Mutations at the interface between a nanobody and a bacterial DUF465 protein

The target, a bacterial DUF465 domain-containing protein, has the sequence: MSGGISVMRKVAATFRTPFQGGPRMADSEPLIERLAAENHEFRKLREEHKKYEEELAGLNTRGFLTTDQQWRVSELKKLKLIAKDRMEAIMRQARAGAHA

The starting binder, a nanobody (VHH) of 120 residues, has the sequence: QVQLQESGGGLVQAGGSLRLSCAASGSISDLNLVGWYRQAPGKQRELVAHSDSGGSTKYADSVKGRFTISRDNAKNTVYLQMNSLKPEDTAVYYCNALRIYYNLRQEHYWGQGTQVTVSS

In silico complex, binder last:
């Protein structure tokens, strides 16, 4: 409903924040919030990345990992990296389309 | 679809060495994780070594310092060098790989296994 969206719009809207009159600024935070609202693929990737990050953090708090858990750590690192890479690619495409 | 085929198993005396090979039918650079499992009669399959595409390796405590996993991307082959072999290393050894697709789907591939028998 309204909660965090209002805050994110404030950040995305140039609320007398330091817009210095120069060229159009590449501000990832407003783009991230726009993509999270408008792009189903980006939203899914952000959710998956957070899920992988949380599971990895849980494993990293253990003092000792089994071999299967070590495999899971390796797996999560790769999943997290791919999700991040895809999100960055979507952001680049969105920026390129805005400049075209 | 990736197919994995192990070779290099056999009978060896305790203290000896063997090098297992796992030939992949496709590029192993697409395989995010590769590993070696073993299964002795009446026991559960256990992971003894694995490697990611960045070169990081992990080993079970029972094989650390004796076994080495490696990749040769040009030959599309994963290796397990086994030194200072012990009778308790006797098992069928399986090559295993994980491919993680860009859409985050995961596929696991298994070889048919190769027998390693270490006599005392």
């Amino acid at each position: 409903m309204s909660g965090g969206i209002s805050v994110m719009r404030k950040v995305a809207a140039t609320f007398r924040t330091p817009f210095q009159g120069g060229p159009r600024m590449a501000d990832s935070e407003p783009l991230i919030e726009r993509l999270a609202a408008e792009n189903h693929e980006f939203r899914k990737l952000r959710e998956e990345h957070k899920k992988y990050e949380e599971e990895l953090a849980g494993l990293n708090t253990r003092g000792f990992l089994t071999t299967d858990q070590q495999w899971r750590v390796s797996e999560l690192k790769k999943l997290k990296l791919i999700a991040k890479d895809r999100m960055e690619a979507i952001m680049r495409q969105a920026r390129a389309g805005a400049h075209a | 679809q990736v197919q994995l085929q192990e070779s290099g198993g056999g009978l060896v005396q305790a203290g000896g060495s063997l090098r297992l090979s796992c030939a992949a039918s496709g590029s192993i650079s697409d395989l995010n994780l590769v590993g070696w499992y073993r299964q002795a009669p009446g026991k559960q399959r256990e992971l003894v070594a694995h490697s990611d595409s960045g070169g990081s390796t992990k080993y079970a405590d029972s094989v650390k310092g004796r076994f080495t996993i490696s990749r040769d991307n040009a030959k599309n082959t994963v290796y397990l060098q086994m030194n200072s072999l012990k009778p308790e290393d006797t098992a069928v050894y399986y090559c295993n790989a994980l491919r993680i697709y860009y859409n985050l789907r995961q596929e696991h591939y298994w070889g048919q296994g190769t027998q390693v028998t270490v006599s005392s």

The site is largely helical, running from target Thr67 to Arg86 and taking in Leu45, Glu48 and Tyr52 from another helical stretch. At one end, binder Leu33, Leu47, His50 and Leu98 surround target Trp71. In the middle, binder Asn32 and Ser53 meet target Lys78, and at the other end Ile100, Tyr102 and Leu104 of CDR3 cover target Leu79 and Ile82. Residues are numbered sequentially along each chain, not by an antibody scheme. All structures and effects come from computational prediction, and real binding may differ.

The first trial mutates binder glutamine 106 to arginine, and predicted binding is stronger. The CDR3 glutamine only grazes target Glu75 and Leu79, whereas the longer, positive arginine forms a salt bridge with Glu75 and lies against Leu79. These gains appear to outweigh the like charge of target Arg72 nearby. Binder Lys58 also comes into contact with target Gln70. This variant becomes the current lead.

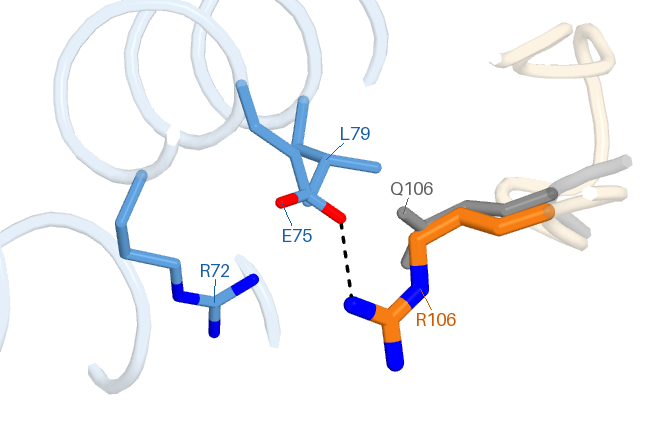
Glutamine 106 to arginine beside target Arg72, Glu75 and Leu79, with the old side chain gray, the new one orange and target residues blue. Throughout, dashed lines are the polar contacts of just the one model drawn; the text counts only contacts that most of the models share.

The second trial combines valine 34 to isoleucine with leucine 98 to isoleucine. Predicted affinity is far lower, and no reliable binding pose emerges. In the lead, Val34 hardly reaches target Trp71, while Leu98 rests on Trp71 and Glu75. Isoleucine branches closer to the backbone than leucine and may fit this surface poorly, although the added bulk at position 34 could also be responsible.

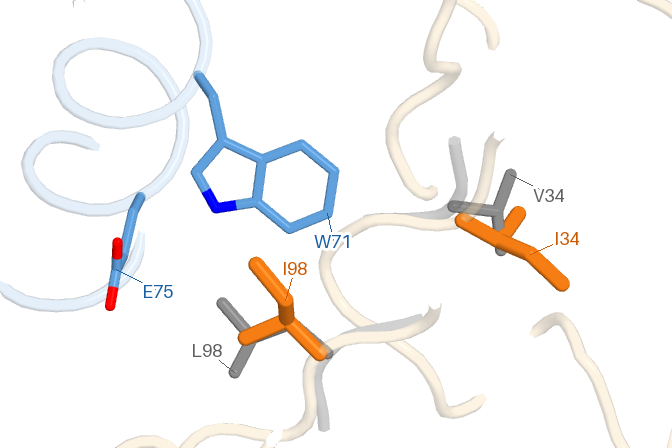
Leucine 98 to isoleucine and valine 34 to isoleucine, overlaid on the earlier pose, with target Trp71 and Glu75.

Histidine 50 to leucine and arginine 106 to glutamate, tried together, give a variant predicted to bind far worse. Its placement on the target is uncertain, so any explanation rests on the old contacts. Leucine lacks the polar ring that His50 sets against target Gln70 and Trp71, and glutamate would face target Glu75 with a repelling charge. Either could be costly.

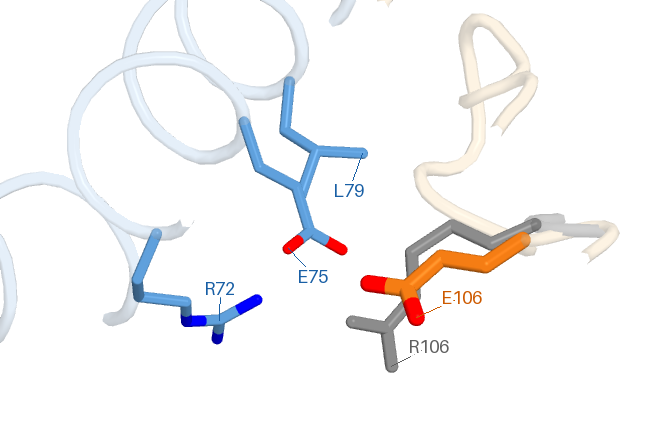
Arginine 106 to glutamate, overlaid on the earlier pose, with target Arg72, Glu75 and Leu79.

In the fourth trial, histidine 108 to arginine leaves predicted affinity about the same. The arginine settles against target Trp71, which the histidine only brushes. Elsewhere, binder Asp52 and Ser53 engage target Lys78, while Asn32 loses Lys78 and Lys58 loses Gln70. The gains and losses seem to cancel, and the mutation is not kept.

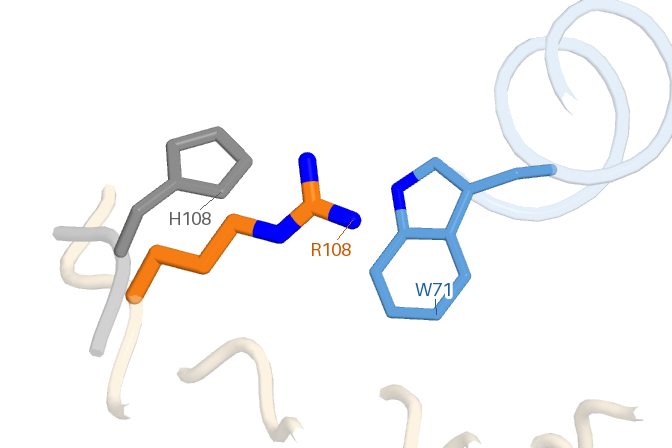
Histidine 108 to arginine beside target Trp71.

The fifth trial pairs glycine 35 to tyrosine with tyrosine 102 to glutamine and is expected to reduce affinity greatly. Tyr35 packs and hydrogen bonds with target Trp71, but the pose shifts: binder Leu33 leaves Trp71 and Ser74, and His50 leaves Gln70. Gln102 still touches target Arg86 but loses the tyrosine's contact with Ile82 and its hydrogen bonds to Asp85 and Arg86. New contacts, including binder Leu104 with target Leu45 and Ala83, do not compensate. A large ring in place of glycine may displace its neighbours, though the two mutations cannot be judged separately.

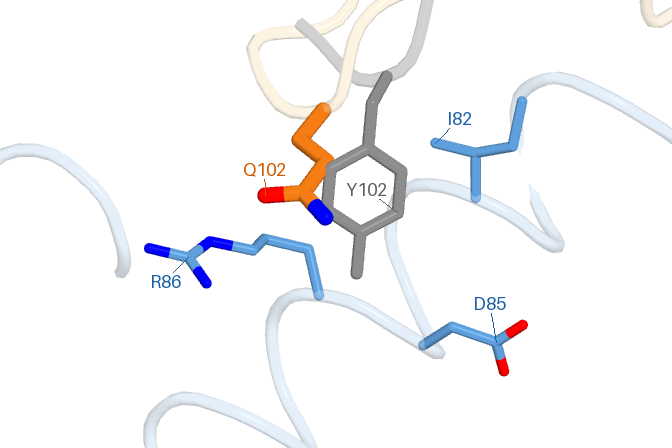
Tyrosine 102 to glutamine with target Ile82, Asp85 and Arg86.

With asparagine 32 to aspartate and lysine 58 to asparagine, the sixth variant is expected to be a stronger binder. Asp32, in CDR1, keeps the packing against target Lys78 and adds a salt bridge, while Asn58, in CDR2, touches target Gln70 as the lysine did. Binder His50 gains a hydrogen bond to the backbone of target Trp71, and Arg106 now packs against Glu75 as well. Both mutations make the binder less positive, which may suit a site bearing lysine and arginine, but their shares of the gain are unknown. Both join Arg106 in the current lead.

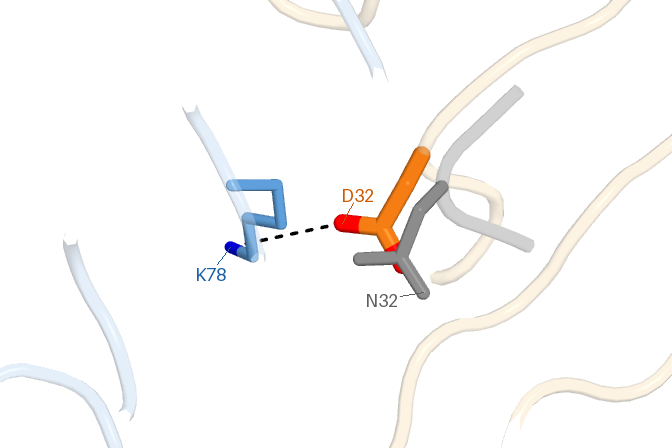
Asparagine 32 to aspartate beside target Lys78.

The seventh trial introduces glycine 35 to aspartate and isoleucine 100 to tryptophan. Predicted binding is much weaker, with no dependable pose. In the lead, Ile100 nestles among target Glu75, Lys78, Leu79 and Ile82, where tryptophan may be too large. Aspartate at position 35 would also put a charge beside target Trp71, where losing its surrounding water could be unfavorable.

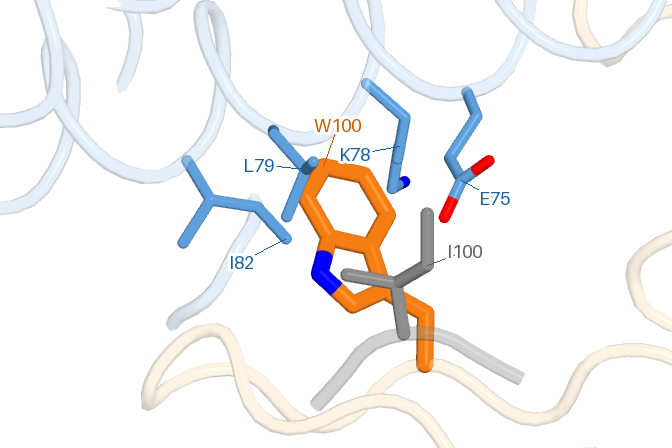
Isoleucine 100 to tryptophan, overlaid on the earlier pose, with target Glu75, Lys78, Leu79 and Ile82.

Arginine 106 to histidine, the eighth trial, lowers predicted affinity. Histidine still lies against target Glu75 and Leu79 and avoids the like charge of Arg72, but a hydrogen bond replaces the salt bridge to Glu75. Since glutamine also fares worse than arginine here, the charge pairing seems to matter beyond simple contact.

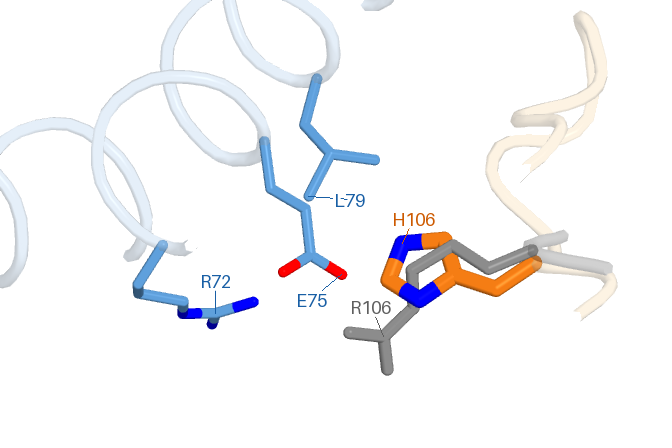
Arginine 106 to histidine with target Arg72, Glu75 and Leu79.

In the ninth trial, isoleucine 100 to arginine is predicted to bind far worse, and the complex cannot be modelled with confidence. Although target Glu75 offers an opposite charge, arginine would bring its charged group close to Lys78 and the hydrophobic Leu79 and Ile82. As the only mutation, it shows that this position is sensitive, probably because it needs a compact nonpolar side chain.

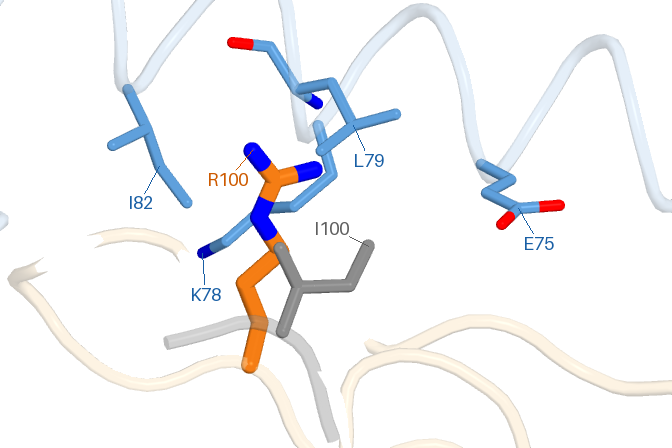
Isoleucine 100 to arginine, overlaid on the earlier pose, with target Glu75, Lys78, Leu79 and Ile82.

The tenth trial joins aspartate 32 to glycine with leucine 104 to phenylalanine, and predicted binding is weaker. Glycine gives up both the packing and the salt bridge with target Lys78. Phe104 keeps target Ile82 but trades Glu48 and Leu79 for Leu45 and Ala83. The cost could come from the vacated position, the altered packing or both.

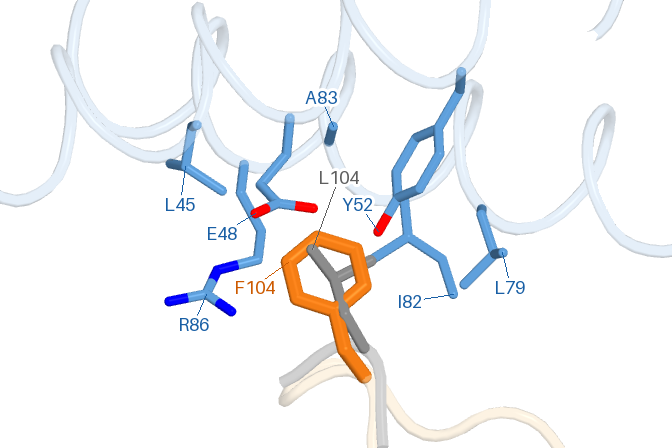
Leucine 104 to phenylalanine among target residues including Leu45, Glu48, Leu79, Ile82 and Ala83.

Leucine 98 to isoleucine, this time with leucine 104 to isoleucine, is expected to give a much weaker binder. No trustworthy pose is found. In the lead, Leu98 covers target Trp71 and Glu75, and Leu104 covers Glu48, Leu79 and Ile82. Both swaps preserve size and hydrophobicity, which points to shape or backbone preference. Ile98 is shared with the second trial, making it a suspect, but it is never tested alone.

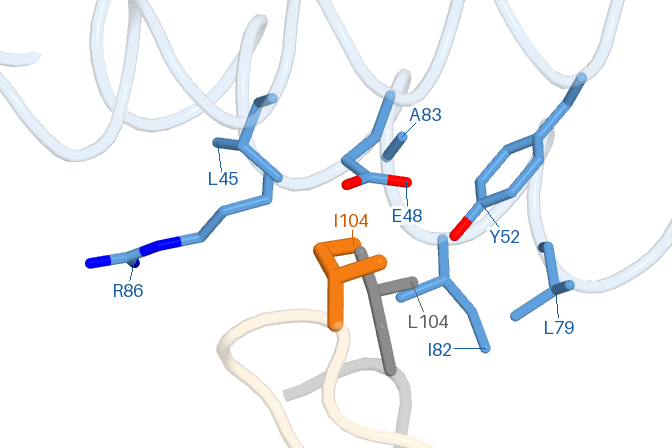
Leucine 104 to isoleucine among target residues including Glu48, Leu79 and Ile82.

The twelfth trial combines tyrosine 102 to arginine with leucine 104 to phenylalanine, and predicted affinity is essentially unchanged. Arg102 retains the backbone hydrogen bond and packing with target Arg86, but loses Ile82 and brings like charges together. Phe104 keeps the leucine's contacts and extends to target Leu45, Tyr52 and Ala83. Its broader packing may offset a loss at position 102. Phenylalanine can therefore be accommodated in this setting, but neither mutation is carried forward.

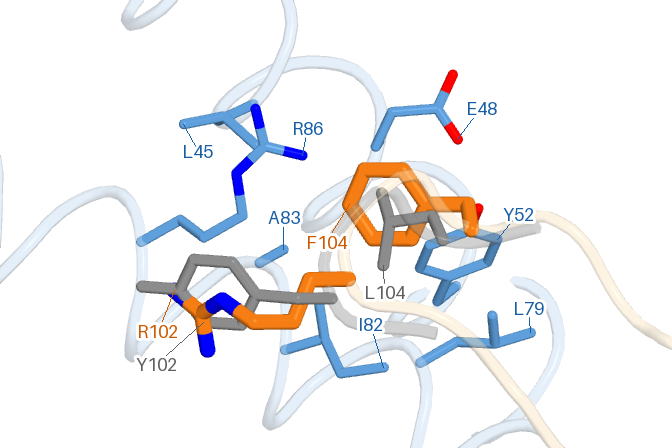
Leucine 104 to phenylalanine and tyrosine 102 to arginine, with target residues including Leu45, Tyr52, Ile82 and Arg86.

For leucine 33 to serine, predicted affinity is far lower. The small, polar serine still touches target Trp71 but no longer reaches Ser74 or Glu75. Binder His50 also loses its contact with Gln70 and its hydrogen bonds to the backbone of Thr67 and Trp71. The bulk of Leu33 thus seems both to fill this part of the interface and to steady its neighbour.

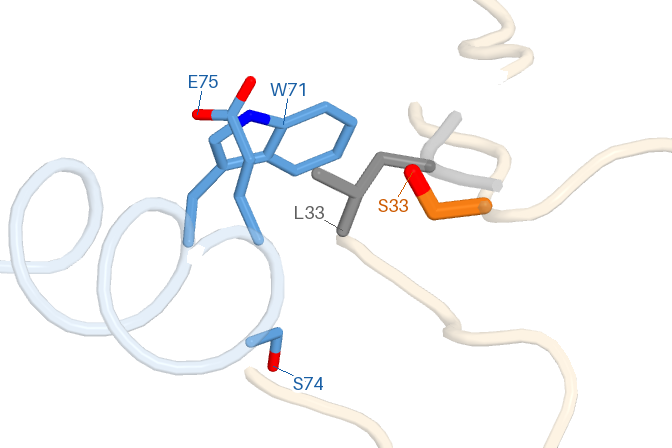
Leucine 33 to serine with target Trp71, Ser74 and Glu75.

In the fourteenth trial, asparagine 58 to glutamate together with arginine 106 to glutamine is expected to reduce affinity. Glu58 maintains the contact with target Gln70, whereas Gln106 keeps Leu79 but loses Glu75. Binder Tyr102 gains a hydrogen bond to target Asp85. Given the first and eighth trials, the missing salt bridge is the likelier cause, though Glu58 may contribute.

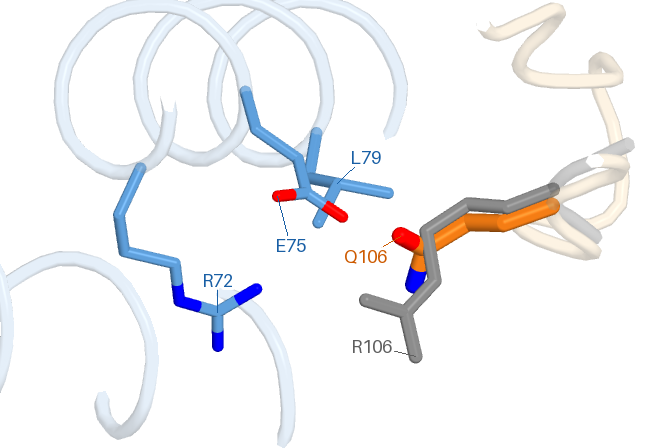
Arginine 106 to glutamine with target Arg72, Glu75 and Leu79.

Aspartate 32 to serine makes little difference to predicted binding. Serine forms no salt bridge and scarcely meets target Lys78. Binder Arg106 also loses its packing against Glu75, while Tyr102 gains a hydrogen bond to Asp85. The bridge to Lys78 thus appears dispensable, which cautions against crediting it alone for the sixth trial's gain. The lead keeps Asp32.

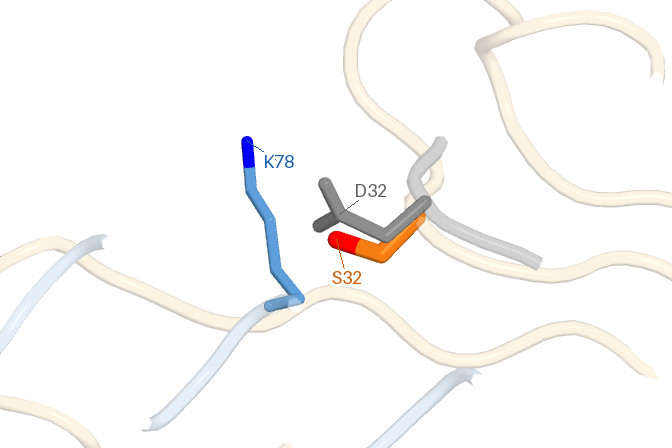
Aspartate 32 to serine beside target Lys78.

With asparagine 58 to arginine, the variant is predicted to bind about as well as the current lead. Arginine touches target Gln70, as lysine, asparagine and glutamate all do. Restoring a positive charge here has no clear cost, so charge at this position is also an unlikely explanation for the sixth trial. Asn58 stays.

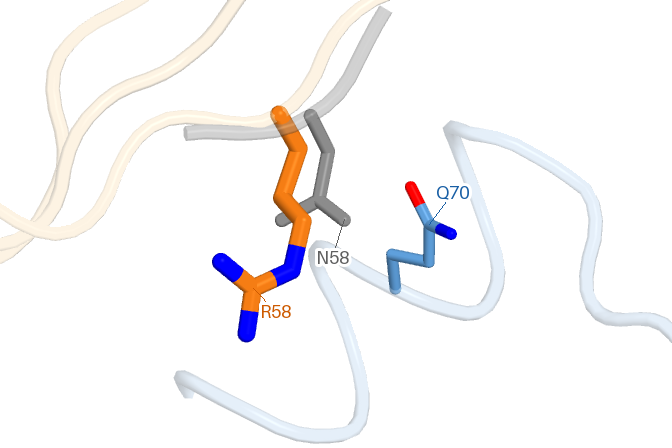
Asparagine 58 to arginine beside target Gln70.

The seventeenth trial mutates arginine 99 to lysine and asparagine 103 to valine, and predicted binding is much weaker. Neither residue at position 99 has a lasting target contact. Asn103 only skims target Arg86, whereas Val103 packs against Leu45, Tyr52 and Ala83 and makes a backbone hydrogen bond with Tyr52. However, binder Ile100 loses target Glu75, Tyr102 loses Ile82 and Leu104 loses Glu48. Either mutation may reshape CDR3, so that new contacts come at the expense of established ones.

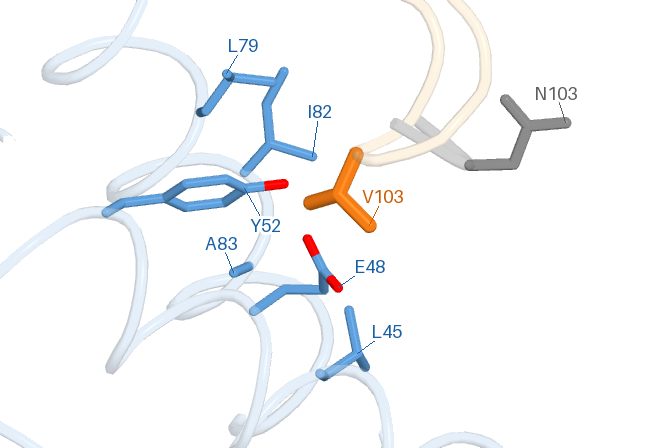
Asparagine 103 to valine, with the old binder overlaid on the new pose, beside target Leu45, Glu48, Tyr52, Leu79, Ile82 and Ala83.

The best design overall is that of the sixth trial, carrying asparagine 32 to aspartate, lysine 58 to asparagine and glutamine 106 to arginine. It is predicted to bind far better than the starting nanobody, and its interface is modelled with confidence.

Its sequence is: QVQLQESGGGLVQAGGSLRLSCAASGSISDLDLVGWYRQAPGKQRELVAHSDSGGSTNYADSVKGRFTISRDNAKNTVYLQMNSLKPEDTAVYYCNALRIYYNLRREHYWGQGTQVTVSS

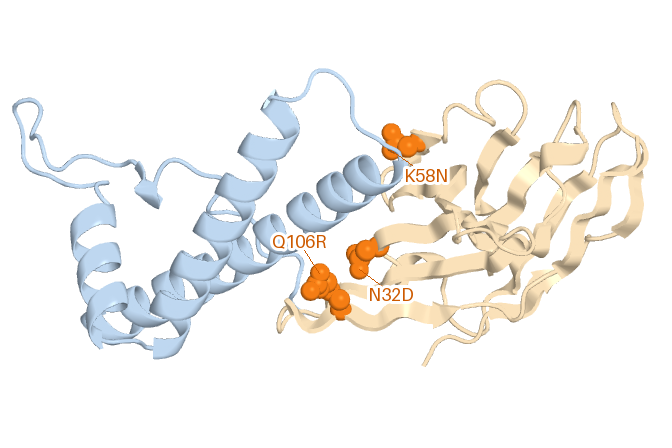
The final complex, with the target pale blue, the binder pale orange and side chains that differ from the start as orange spheres.

Against this target, the predictions favor close nonpolar packing supported by a well-placed charge. Around target Trp71 they favor leucine at binder position 33, within a cluster that includes Leu47, Leu98 and His50, which hydrogen bonds to the target backbone. Over target Leu79 and Ile82 they favor the compact Ile100, accompanied by Leu104 and by Tyr102, which reaches Arg86. Position 106 does best with arginine paired to target Glu75. Positions 32, 58 and 108 are more forgiving: aspartate or serine serves beside target Lys78, and asparagine or arginine beside Gln70.

The predictions argue most directly against serine at position 33, arginine at 100 and loss of the positive charge at 106. On evidence from paired mutations only, they also discourage isoleucine at 98, tryptophan at 100, replacing Gly35 or His50, and changes that disturb the packing of CDR3. An added contact is not favored when it displaces those that already hold the interface together.